# Side-chain changes in a nanobody designed against a mycobacterial thioesterase

The target was a thioesterase from Mycobacteriaceae, and the sequence used may represent a single domain of it. The site comprised one face of a helix, the loop leading into it and nearby strand residues.

Target sequence: MSGYWKAVEVAIPVNMHPVHINSFVTAEIHMLARRAGETVADVRIGAPREPRGDFIAWSASYLPARQMIPA

Starting nanobody (VHH, 116 residues): EVKLVESGGGLVQPGGSLRLSCAASGSNSDIRLMGWYRQTPGKQRDLVADILGEINIYYGDSVKGRFTISRDNTKNTVYLQMNSLKPEDTAVYYCYGVRSGGRMYWGQGTQVTVSS

Residues were numbered sequentially along each chain, not by an antibody scheme. All structures and all differences in binding came from calculation, not experiment.

In the starting model, nanobody residues from all three complementarity-determining regions (CDRs) and the framework met a stretch of the target from Pro13 to Glu28. Each trial altered the nanobody and was compared with the parent sequence, meaning the best design up to that point.

## 1. Leu52 to Phe

Changing Leu52 to Phe in CDR2 was predicted to improve binding. Both side chains lay against His20, Ser23 and Phe24 of the target helix, but a broad aromatic ring probably covered this partly aromatic surface more fully. Elsewhere, nanobody Arg32 gained packing against target Glu28, while nanobody Ser100 lost its hydrogen bond to that residue. Phe52 was carried forward.

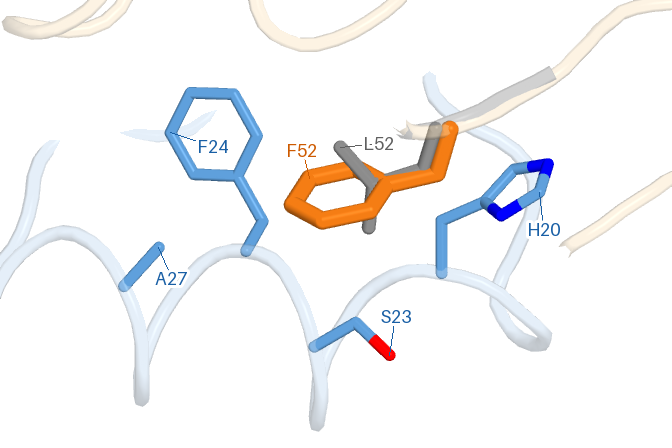
Leu52 to Phe beside target His20, Ser23, Phe24 and Ala27, with the old side chain in gray, the new one in orange and target residues in blue. Throughout, dashed lines are the polar contacts of just the one model drawn; a bond that most other predictions lack is treated as absent in the text.

## 2. Met104 to Gln

Predicted affinity rose when Met104 in CDR3 was changed to Gln. Methionine had rested against target Pro13 and Asn15. Glutamine kept the proline contact and formed a hydrogen bond with Asn15, suggesting that an amide of similar length better suited this partly polar patch. Gln104 joined the parent sequence.

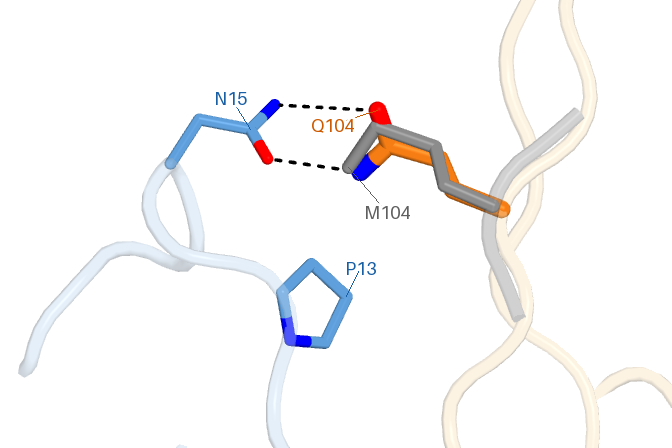
Met104 to Gln, shown with target Pro13 and Asn15.

## 3. Phe52 to His and Tyr58 to Thr

With Phe52 changed to His and Tyr58 to Thr, both in CDR2, the nanobody was predicted to bind much more weakly. In the parent sequence, Phe52 covered target His20, Ser23 and Phe24, and Tyr58 lay against target His17 and Val19. The variant could not be placed reliably, leaving its contacts unknown. Smaller side chains may have left both patches poorly covered, but the effects could not be separated. Neither change was kept.

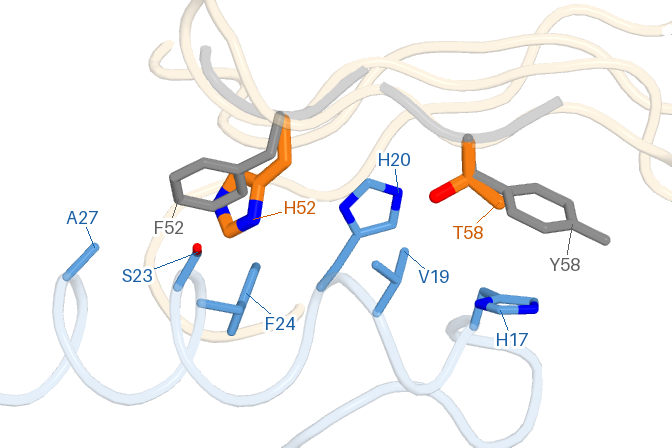
Phe52 to His and Tyr58 to Thr, overlaid on the parent pose, with target His17, Val19, His20, Ser23, Phe24 and Ala27.

## 4. Arg32 to Ile

Changing Arg32 to Ile in CDR1 was strongly disfavored by the calculation. Arginine had lain along target Phe24 and Ala27 and formed a salt bridge with Glu28; isoleucine retained only the Phe24 contact. Nanobody Ser100 regained its hydrogen bond to Glu28, which did not compensate. The position therefore appeared to benefit from arginine's reach and positive charge, and Arg32 was retained.

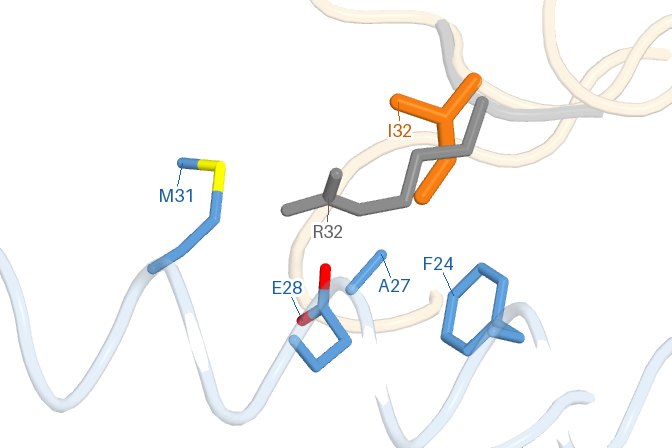
Arg32 to Ile, shown with target Phe24, Ala27, Glu28 and Met31.

## 5. Ser100 to Lys and Gln104 to Met

Combining Ser100 to Lys with Gln104 to Met in CDR3 gave a far lower predicted affinity. Ser100 had touched target Met31, while Gln104 had contacted target Pro13 and hydrogen-bonded to Asn15. No dependable arrangement emerged for the variant. Restoring methionine presumably gave up the gain of trial 2, although earlier designs had accommodated it, so lysine may also have contributed. The pair was discarded.

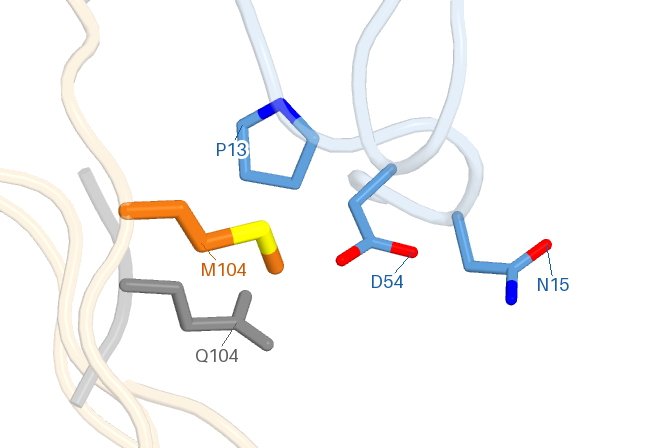
Gln104 to Met, shown with target Pro13, Asn15 and Asp54.

## 6. Tyr58 to Phe and Arg99 to Ser

Changing Tyr58 to Phe in CDR2 and Arg99 to Ser in CDR3 was predicted to impair binding. Phe58 met target His17 and Val19 just as tyrosine had, and residue 99 only grazed target Phe24 in either form. The contacts thus did not explain the decline, which could have involved the missing hydroxyl, the missing charge or both. The parent sequence stood.

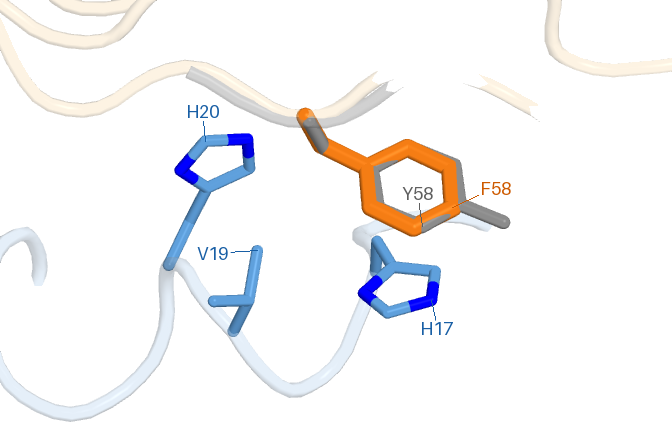
Tyr58 to Phe, shown with target His17, Val19 and His20.

## 7. Arg103 to Leu

Predicted affinity was essentially unchanged when Arg103 in CDR3 became Leu. Both side chains made only glancing contact with target Phe55, probably too little for a hydrophobic replacement to matter. Nanobody Tyr58 lost its contact with target Val19, without evident cost. The change was not adopted.

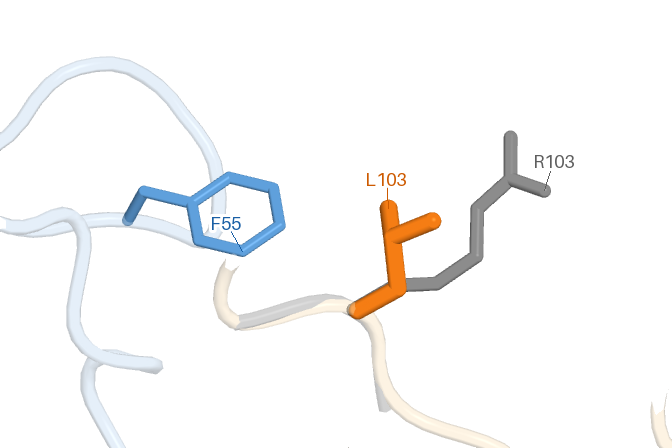
Arg103 to Leu, shown with target Phe55.

## 8. Gln104 to Trp

Changing Gln104 to Trp made predicted affinity fall sharply. Tryptophan lay against target Pro13 and Asn15 but lacked glutamine's hydrogen bond to the latter. In addition, nanobody framework residue Tyr37 lost its hydrogen bond to the Asn15 backbone, and nanobody Val98 lost contact with Pro13. The bulky indole seemed to have displaced its neighbors from the target, and Gln104 was kept.

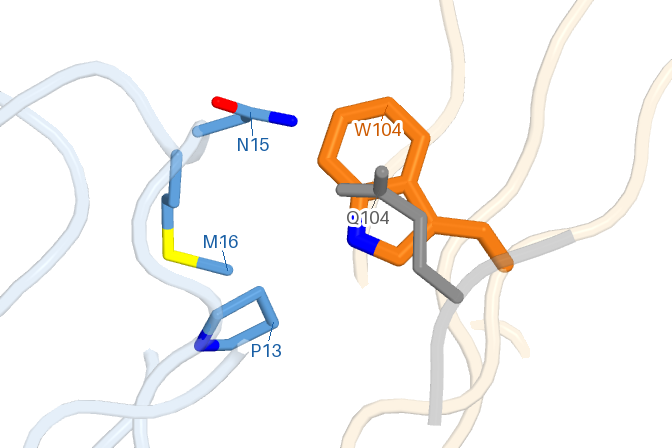
Gln104 to Trp, shown with target Pro13, Asn15 and Met16.

## 9. Asp30 to Asn, Leu33 to Ile and Asn56 to Val

A variant carrying Asp30 to Asn and Leu33 to Ile in CDR1, plus Asn56 to Val in CDR2, was predicted to bind more tightly. Residue 30 had no persistent target contact before or after. Ile33 kept leucine's contacts with target Met16 and His20 and also reached Phe24. Val56 exchanged asparagine's hydrogen bond to target Ser23 for packing against His20.

Elsewhere, nanobody Ser100 regained its hydrogen bond to target Glu28, and nanobody Tyr58 lost contact with target Val19. Better nonpolar coverage of the helix was a plausible explanation, although no single change could be credited. All three were carried forward.

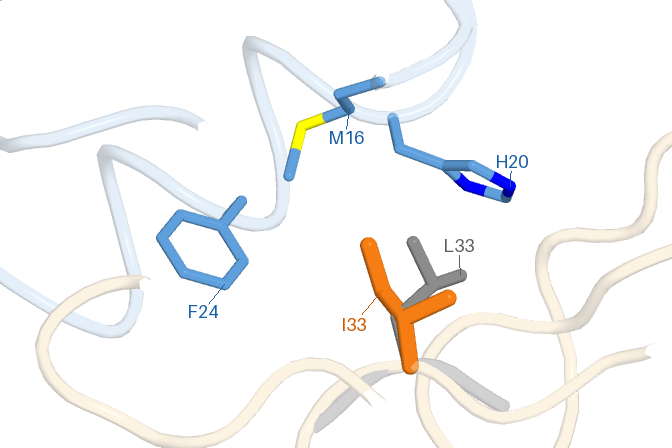
Leu33 to Ile, shown with target Met16, His20 and Phe24.

## 10. Arg32 to Ala and Gly101 to Arg

Predicted affinity was much lower with Arg32 changed to Ala in CDR1 and Gly101 to Arg in CDR3. Arg32 had contacted target Phe24 and Ala27, hydrogen-bonded to the Ala27 backbone and paired with Glu28. The Gly101 backbone had also hydrogen-bonded to Glu28. The variant's position on the target was uncertain. Removing Arg32 was probably costly, as in trial 4, and a nearby arginine did not rescue it; the separate effect of replacing glycine remained unknown. Both changes were dropped.

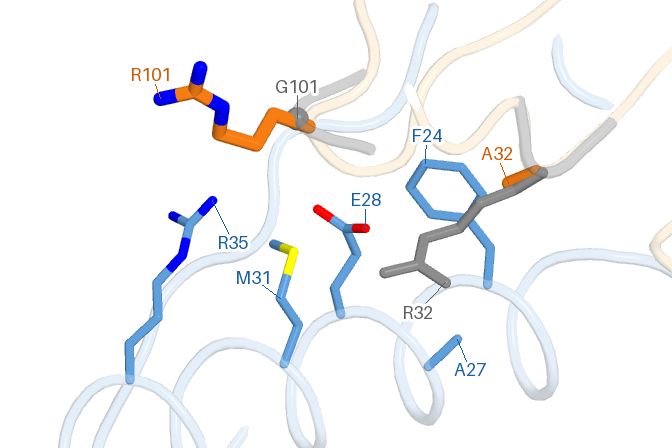
Arg32 to Ala and Gly101 to Arg, overlaid on the parent pose, with target Phe24, Ala27, Glu28, Met31 and Arg35.

## 11. Ser100 to His

Changing Ser100 to His left predicted affinity about the same. Serine's hydrogen bond to target Glu28 gave way to contact between histidine and target Met31. The two interactions may have been of similar value, or both minor. Ser100 remained in the parent sequence.

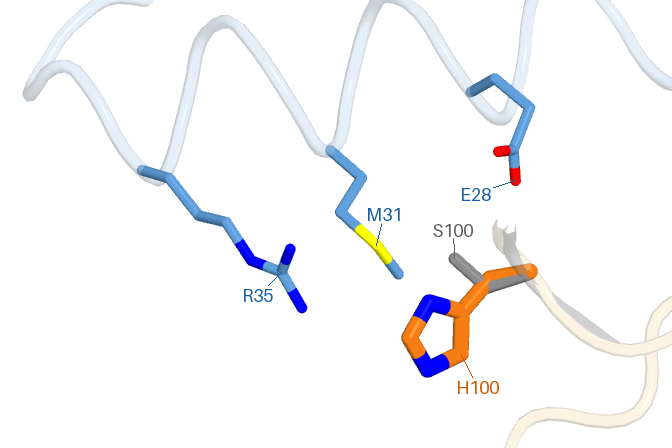
Ser100 to His, shown with target Glu28, Met31 and Arg35.

## 12. Phe52 to Gln and Ser100 to Trp

The calculation strongly disfavored Phe52 to Gln together with Ser100 to Trp. Phe52 had covered target His20, Ser23 and Phe24, and Ser100 had hydrogen-bonded to target Glu28. The variant yielded no trustworthy model of the complex. As in trial 3, a more polar residue at position 52 accompanied a large predicted loss, but crowding by tryptophan could not be excluded. Neither change was retained.

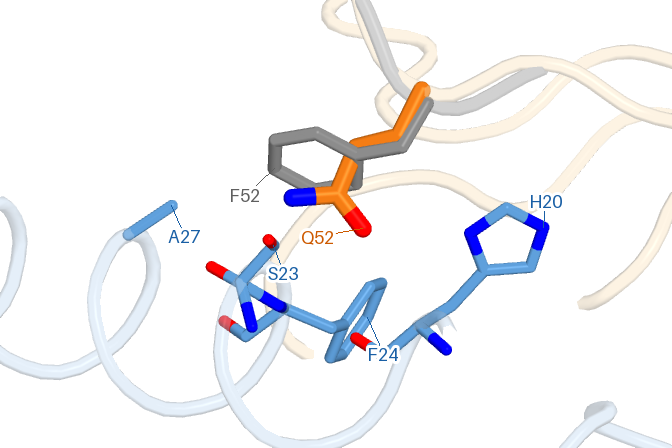
Phe52 to Gln, overlaid on the parent pose, with target His20, Ser23, Phe24 and Ala27.

## 13. Arg103 to Leu

Applied to the newer parent sequence, Arg103 to Leu again made no appreciable difference to predicted binding. Either residue merely brushed target Phe55, supporting the inference that this position lay at the margin of the interface. Arg103 stayed.

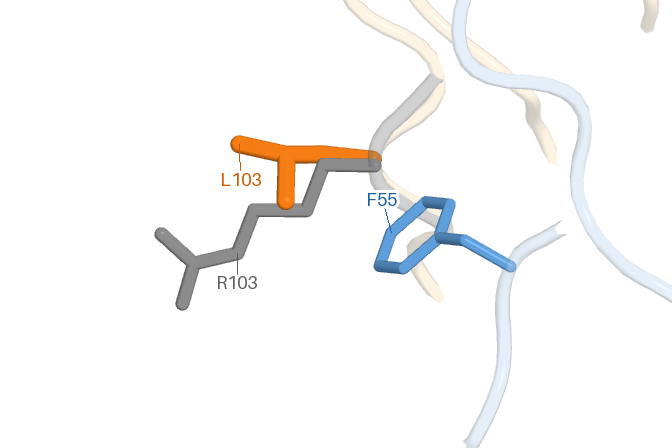
Arg103 to Leu in the newer parent sequence, shown with target Phe55.

## 14. Val56 to Glu and Val98 to Ile

Changing Val56 to Glu in CDR2 and Val98 to Ile in CDR3 was favored by the calculation. Glu56 preserved valine's packing against target His20 and added hydrogen bonds to His20 and Ser23. Ile98 kept the contacts with target Pro13 and Phe24 and extended to Met16, while nanobody Ile33 lost contact with Phe24. The carboxylate appeared to suit the polar side chains of the helix, and the extra carbon of isoleucine its hydrophobic patch. Their contributions were not isolated, and both entered the parent sequence.

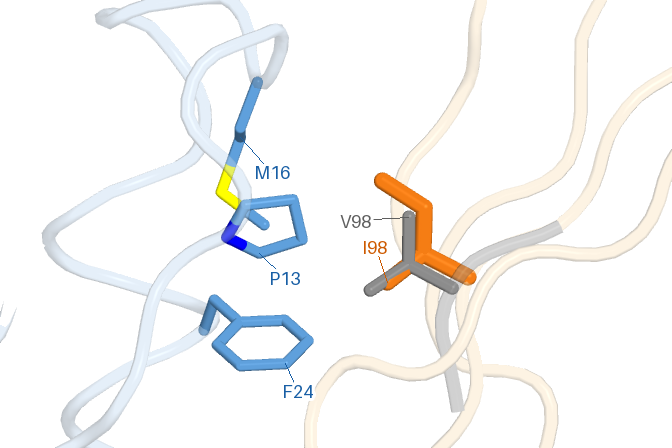
Val98 to Ile, shown with target Pro13, Met16 and Phe24.

## 15. Ser100 to Glu

Predicted affinity held roughly steady when Ser100 was changed to Glu. Serine had hydrogen-bonded to target Glu28 and touched Met31; glutamate kept only the Met31 contact. Together with trial 11, this suggested that the hydrogen bond was dispensable and that even a negative charge was tolerated here. The change was not carried forward.

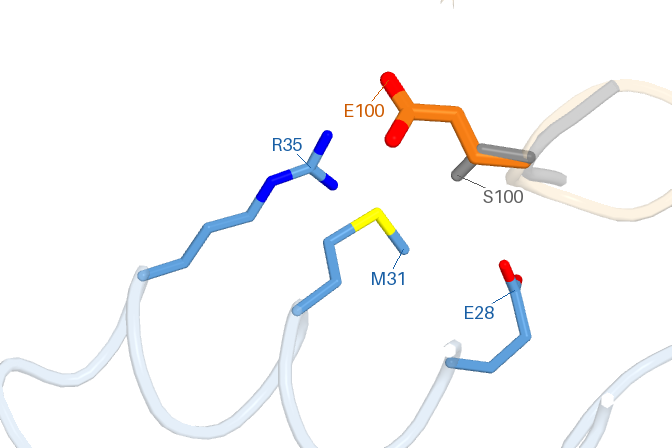
Ser100 to Glu, shown with target Glu28, Met31 and Arg35.

## 16. Ile33 to Tyr, Asp50 to Asn and Tyr58 to Lys

With Ile33 changed to Tyr in CDR1, and Asp50 to Asn and Tyr58 to Lys in CDR2, the nanobody was predicted to bind far more weakly. Ile33 had lain against target Met16 and His20, Asp50 had hydrogen-bonded to His20, and Tyr58 had rested on His17. The variant's binding arrangement was unresolved. Added bulk at position 33, lost charge at 50 or removal of the ring at 58 could each have disturbed the fit around these histidines. None was kept.

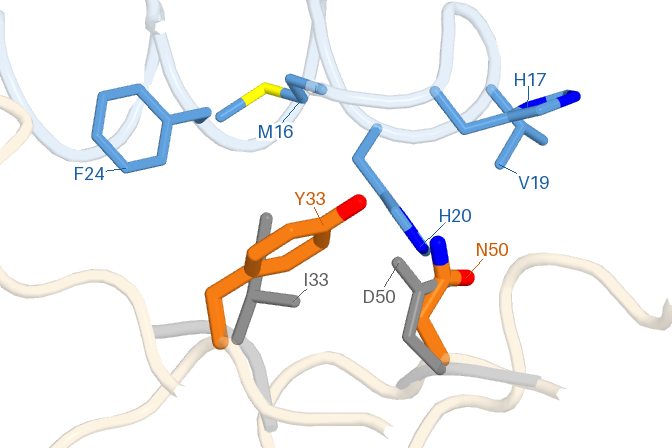
Ile33 to Tyr and Asp50 to Asn, overlaid on the parent pose, with target Met16, His17, Val19, His20 and Phe24.

## Final design and preferences of the site

The best design came from trial 14. It differed from the start by Asp30 to Asn, Leu33 to Ile, Leu52 to Phe, Asn56 to Glu, Val98 to Ile and Met104 to Gln. It was predicted to bind much more tightly than the starting nanobody, and its interface was modelled with confidence.

Final sequence: EVKLVESGGGLVQPGGSLRLSCAASGSNSNIRIMGWYRQTPGKQRDLVADIFGEIEIYYGDSVKGRFTISRDNTKNTVYLQMNSLKPEDTAVYYCYGIRSGGRQYWGQGTQVTVSS

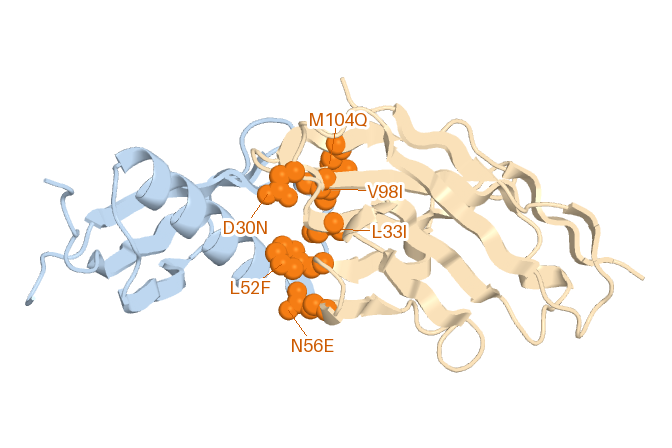
The whole final complex, with the target in pale blue, the nanobody in pale orange and side chains differing from the start as orange spheres.

Single changes gave the clearest guidance. The predictions favored a long, positive side chain at nanobody position 32 to cross target Phe24 and pair with Glu28, phenylalanine at 52 to cover target His20 and Phe24, and glutamine at 104 to hydrogen-bond with target Asn15.

Support for other positions came from combined changes or modelled contacts. The favored design placed isoleucines at 33 and 98 against the hydrophobic patch around target Met16, and Asp50 and Glu56 as hydrogen-bond partners for target His20. Nanobody Leu47 and Tyr58 flanked target His17, Tyr37 bonded to target Asn15, and the Gly101 backbone bonded to target Glu28. Position 100 tolerated His or Glu, and 103 tolerated Leu, without predicted gain.

The predictions argued against replacing Arg32 with a shorter nonpolar residue or placing a bulky ring at 104. Less directly, they disfavored polar replacements for Phe52 and the loss of Tyr58, changes that were only tested alongside others.